Q: The target is a ribosome-associated protein from Bacillota: MYKEIKIQEEYIKLDQLLKMADLVQSGGHAKLMIQDGMVKLNGIKEYQRGKKIRVGDVVEIQGNKVKVIE

The starting nanobody is: EVQLLESGGGEVQPGGSLRLSCAASGFTFSIYVMSWYRQAPGKQREWVSVISRRGRTAYAESVKGRFTISRDNAKNTLYLQMSSLRAEDTAVYYCTSIGESGSSDGGYIFYWGQGTLVTVKP

A: The structures and binding effects described here, however plausible, are only predictions.

Q: Numbering sequentially along each chain, what does the nanobody step A58V+I98Y+Y108F do?

A: The modelled interface improves, and this becomes the parent for further mutations. In CDR3, Y98 adds packing against target M33 and I61 and hydrogen bonds to the backbone of M38 and Q62. F108 trades a hydrogen bond to target G37 for contact with V39 and E60, while V58 in CDR2 reaches target L32. Their contributions cannot be separated.

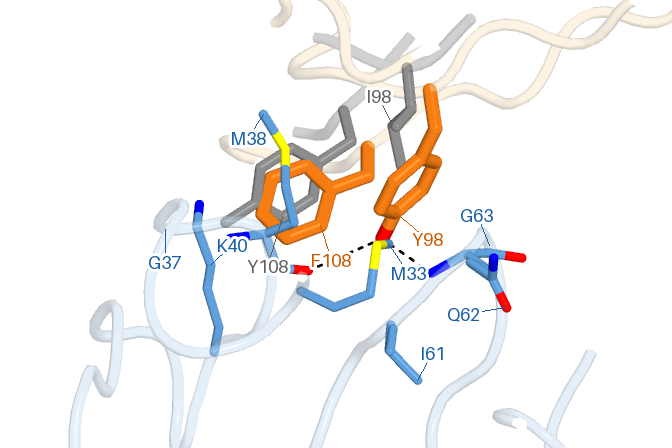
Y108F and I98Y near target M38, K40 and Q62, with old side chains gray, new ones orange and target residues blue. Throughout, dashed lines are the polar contacts of just the one model drawn; only those that persist from model to model count as bonds in the text.

Q: What about E100D+F110N?

A: The predicted effect is positive, and both CDR3 mutations are kept. The shorter D100 retains the salt bridge to target K45, and position 110 still only grazes target Q62, so the contacts leave the gain unexplained.

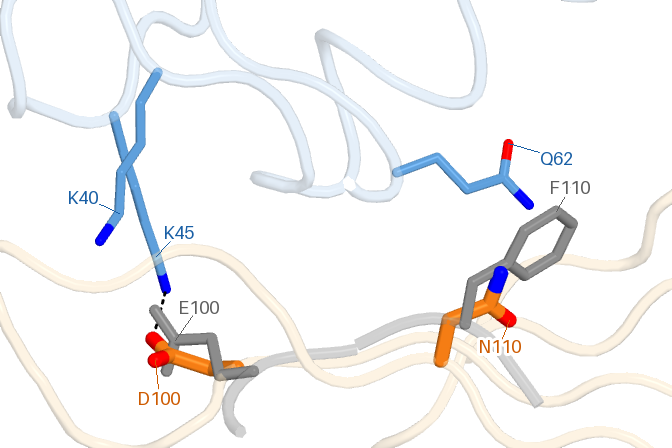
E100D and F110N with target K40, K45 and Q62.

Q: And S52H+Y98F?

A: It ranks far worse than the parent, with no reliable placement on the target. Histidine may crowd target L32, where CDR2's small serine rests, and phenylalanine lacks the hydroxyl that Y98 offers the target backbone.

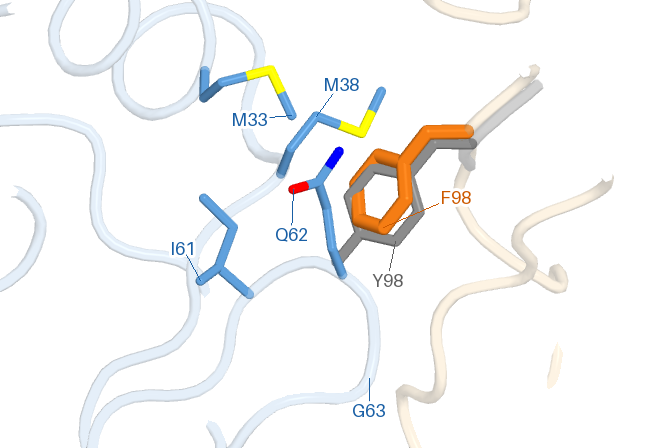
Y98F with target M33, M38 and Q62.

Q: How does S52L+F108W fare?

A: It scores far below the parent, and its bound structure is uncertain. Both side chains grow, possibly overfilling their places against target L32 and the stretch from G37 to K40.

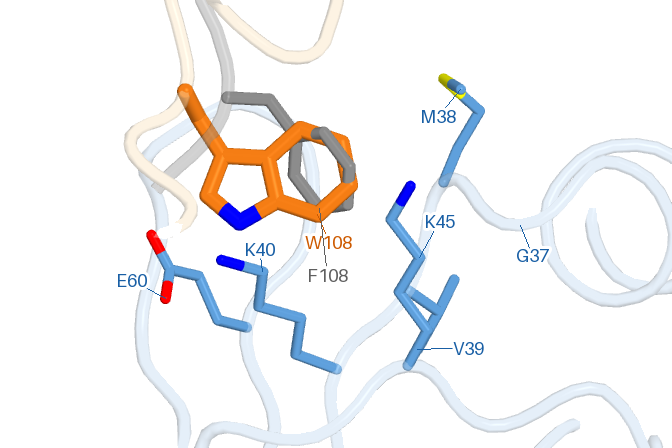
F108W with target M38, V39, K40 and K45.

Q: What follows from V33L+G107S?

A: This step is predicted to boost binding and gives a new parent. In CDR1, L33 exchanges target D36 for M33 while keeping M38, plausibly a better hydrophobic match. Position 107 still just brushes target K40. The gain comes although R53 loses its backbone hydrogen bond to target D36 and F108 leaves target G37.

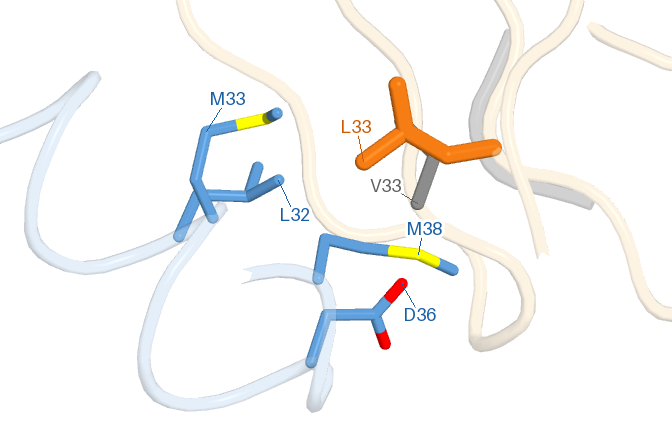
V33L with target M33, D36 and M38.

Q: And R53Y+V58G+F108R?

A: The predicted effect is strongly negative, and no dependable complex emerges. The mutations remove the charge that pairs with target D36, the side chain that meets target G28, H29 and L32, and the ring beside target K40 and K45. Those lysines might also repel the new arginine.

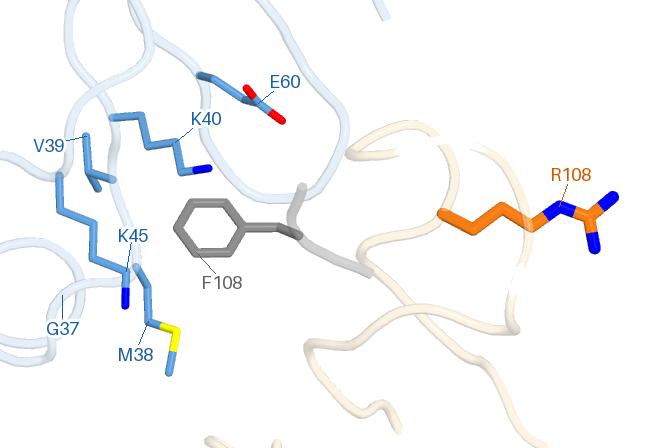
F108R, laid onto the parent's pose, with target M38, K40 and K45.

Q: What does Y98F+G106S do?

A: The modelled interface deteriorates, so the parent stays. F98 still lies against the target methionines but loses the hydrogen bonds to the backbone of target M38 and Q62. S106 preserves glycine's backbone bond to target K40, making the missing hydroxyl the likelier cause.

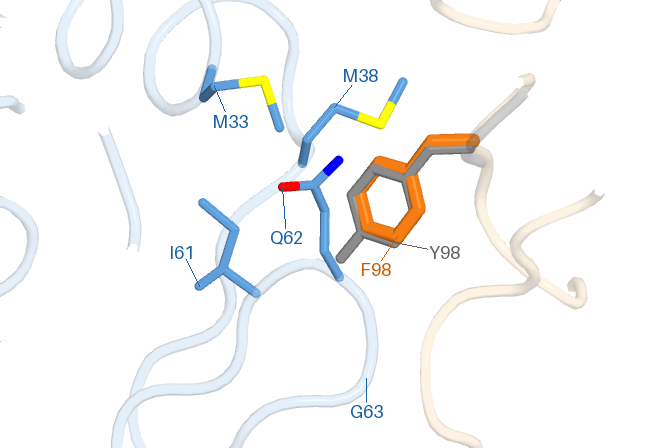
Y98F beside target M38, I61 and Q62.

Q: How about I31S+Y32F+S103R?

A: It ranks better, and all three are carried forward. I31 in CDR1 only skims target M38, and none of the new residues touches the target consistently. L33 gains contact with target D36, so the benefit may be indirect.

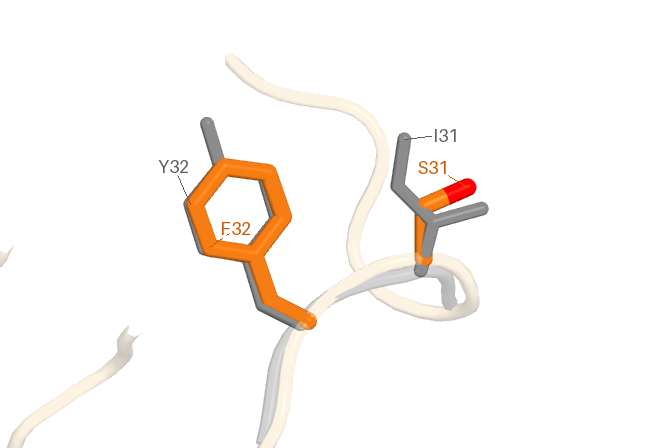
I31S and Y32F, with no target residue close enough to draw.

Q: And R54S+I109V?

A: This scores above the parent and replaces it. S54 in CDR2 comes marginally within reach of target D36, while position 109 in CDR3 remains off the interface. The contacts offer no clear reason.

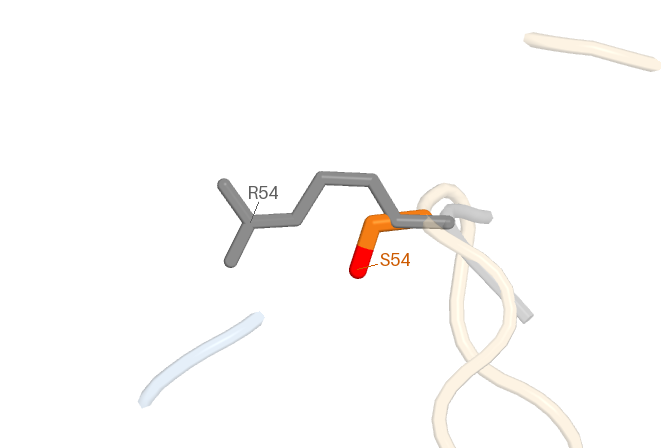
R54S, with no target residue near enough to show.

Q: What happens with Y98F+D105S?

A: It is predicted to diminish binding and is dropped. Position 98 again keeps its packing but loses its hydrogen bonds, whereas position 105 gives up only a faint contact with target K40. This also points toward the hydroxyl.

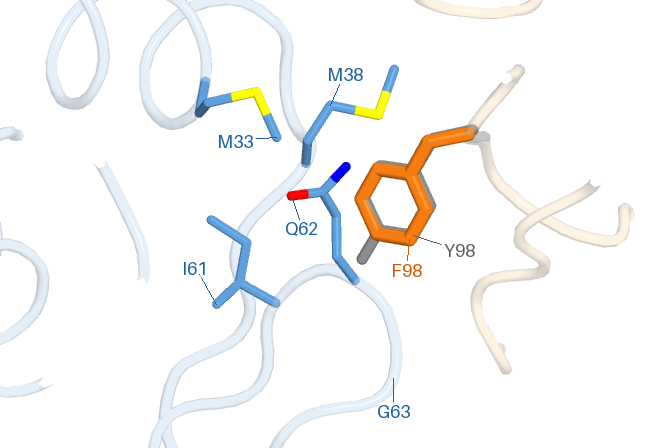
Y98F among target M33, M38, I61 and Q62.

Q: What about S52R+R56H?

A: It ranks far worse, without a trustworthy bound structure. Arginine may not fit where S52 meets target L32 and D36, and histidine may be too short to replace R56's hydrogen bond to target Q35.

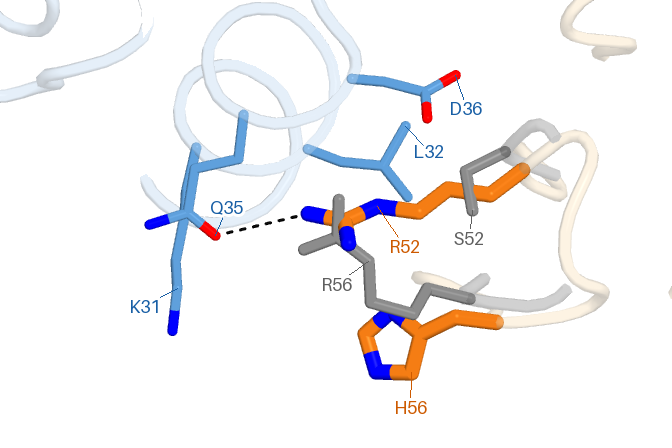
S52R and R56H with target L32, Q35 and D36.

Q: And V50F+R56F?

A: The predicted effect is sharply negative, and the nanobody's placement is unresolved. A ring may be too bulky where V50 in CDR2 touches target L32, and F56's side chain cannot hydrogen-bond to target Q35.

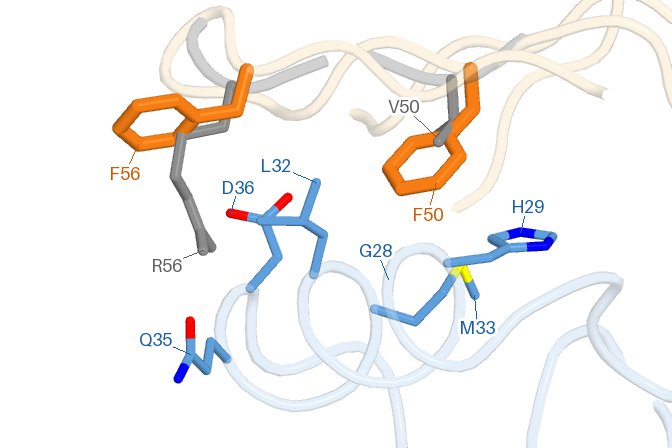
V50F and R56F with target H29, L32 and Q35.

Q: How does L33E+V58Q+N110S compare?

A: The modelled interface deteriorates greatly. E33 still touches the target methionines but brings a negative charge near target D36, suggesting repulsion. Q58 and S110 keep their predecessors' contacts, while S52 loses touch with target D36.

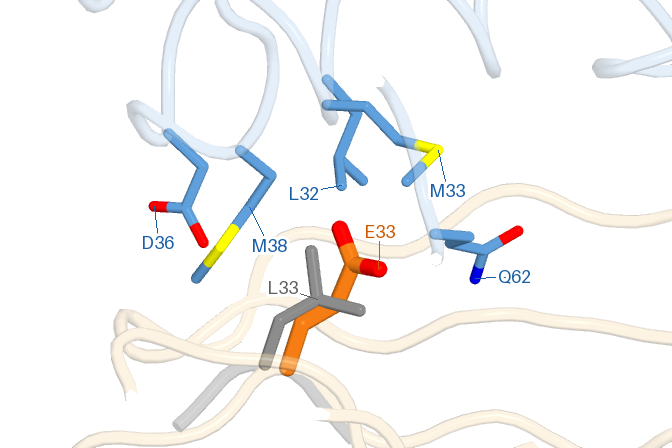
L33E with target M33, D36 and M38.

Q: What does L33T+Y98F+R103S do?

A: It scores below the parent. T33 hydrogen-bonds to target D36 but leaves M33, F98 forfeits the bonds to the target backbone, and R53 slips off target M38. Position 103 still has no stable contact. The new polar bond apparently cannot offset the losses.

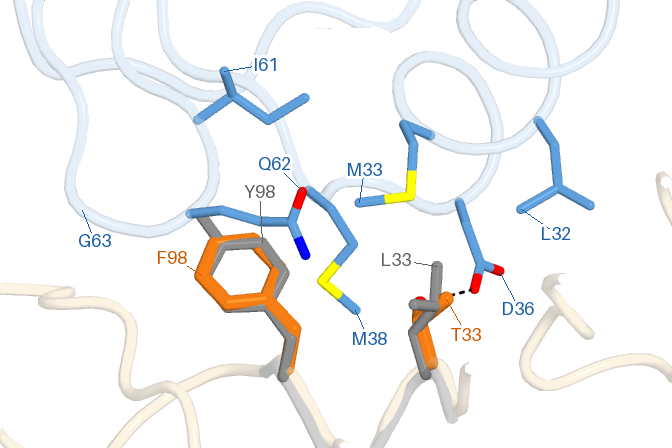
Y98F and L33T with target M33, D36, M38 and Q62.

Q: And R53K+F108L?

A: The predicted effect is roughly neutral, so the parent stays. K53 retains the hydrogen bonds to target D36 without the salt bridge. L108 holds target M38 and K40 but releases V39 and K45, and S52 parts from target D36. Similar chemistry seems to preserve enough of the fit.

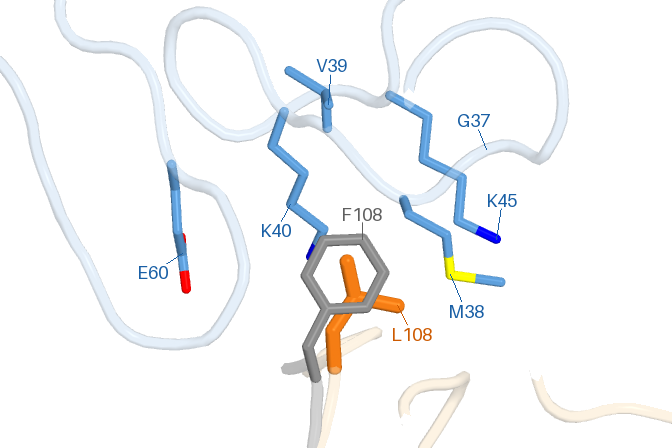
F108L with target M38, V39, K40 and K45.

Q: How about Y98V+G99I?

A: This is predicted to diminish binding greatly. V98 touches only target Q62, losing the methionines and hydrogen bonds, and I99 loses glycine's slight contact with target M38. S52 and R53 also shed contacts. New links from D100 to target K40 and from F108 to target E60 suggest that CDR3 shifts, without compensating.

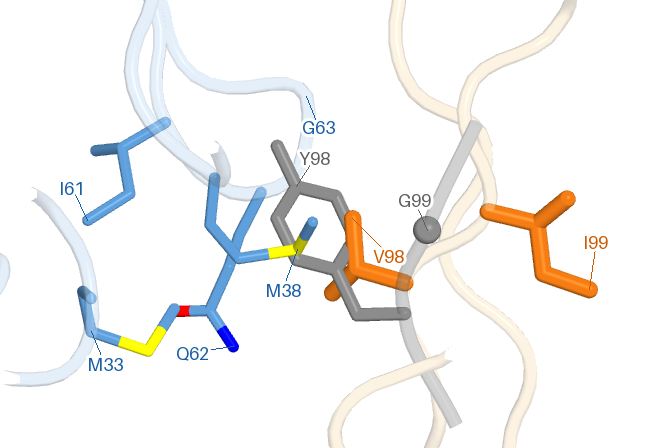
Y98V and G99I with target M33, M38 and Q62.

Q: What comes of R53H+Y98F?

A: It ranks far worse. H53 hydrogen-bonds to target D36 but loses arginine's salt bridge, backbone bonds and packing. F98 lacks tyrosine's hydrogen bonds, and F108 leaves target V39. Since several other steps containing Y98F cost less, histidine probably adds to the damage.

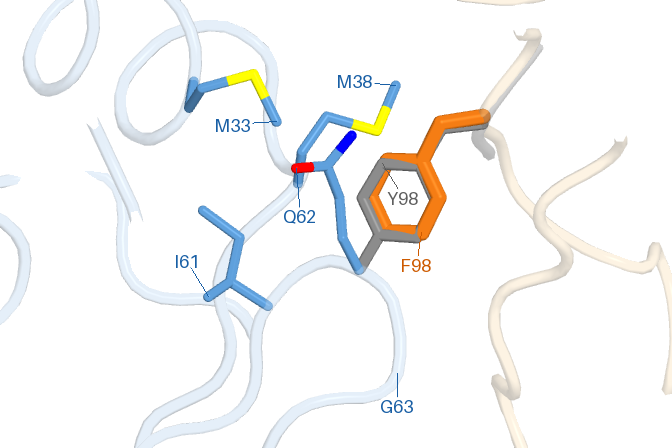
Y98F near target M33, M38 and Q62.

Q: Which design is best overall?

A: The parent formed by the R54S+I109V step, which ranks far better than the start and has a confidently predicted interface. It carries I31S+Y32F+V33L+R54S+A58V+I98Y+E100D+S103R+G107S+Y108F+I109V+F110N.

Its sequence is: EVQLLESGGGEVQPGGSLRLSCAASGFTFSSFLMSWYRQAPGKQREWVSVISRSGRTVYAESVKGRFTISRDNAKNTLYLQMSSLRAEDTAVYYCTSYGDSGRSDGSFVNYWGQGTLVTVKP

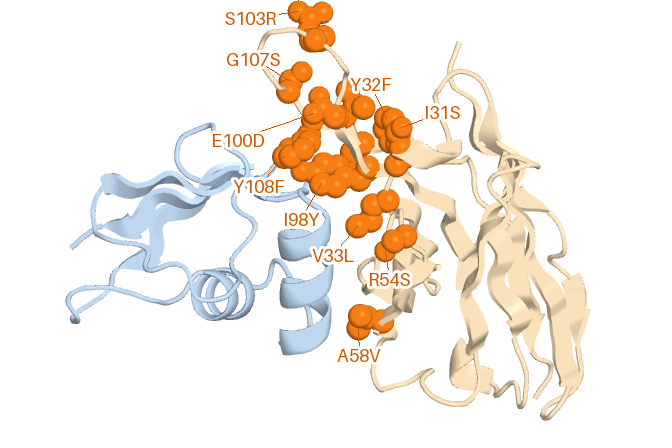
The whole final complex, with the target pale blue, the binder pale orange and side chains that differ from the start as orange spheres.

Q: What does this target want from a binder?

A: The predictions favor hydrophobic cover for target M33 and M38, with polar partners around it. Binder L33 and Y98 provide that cover, and the tyrosine also bonds to the target backbone. Position 108 suits phenylalanine, or apparently leucine, against target M38 and K40. Along the target helix, the preferred pattern is compact V50 and V58, small S52, a long positive side chain at 53 for target D36, and R56 for target Q35. Framework W47 rests on target Q25 and H29, an acid at 100 pairs with target K45, and the backbone at 106 bonds to target K40.

The predictions disfavor losing tyrosine at 98, adding bulk at 50 or 52, placing an acid at 33, and putting rings at 53 or 56. Because every step combines mutations, these individual preferences remain inferences.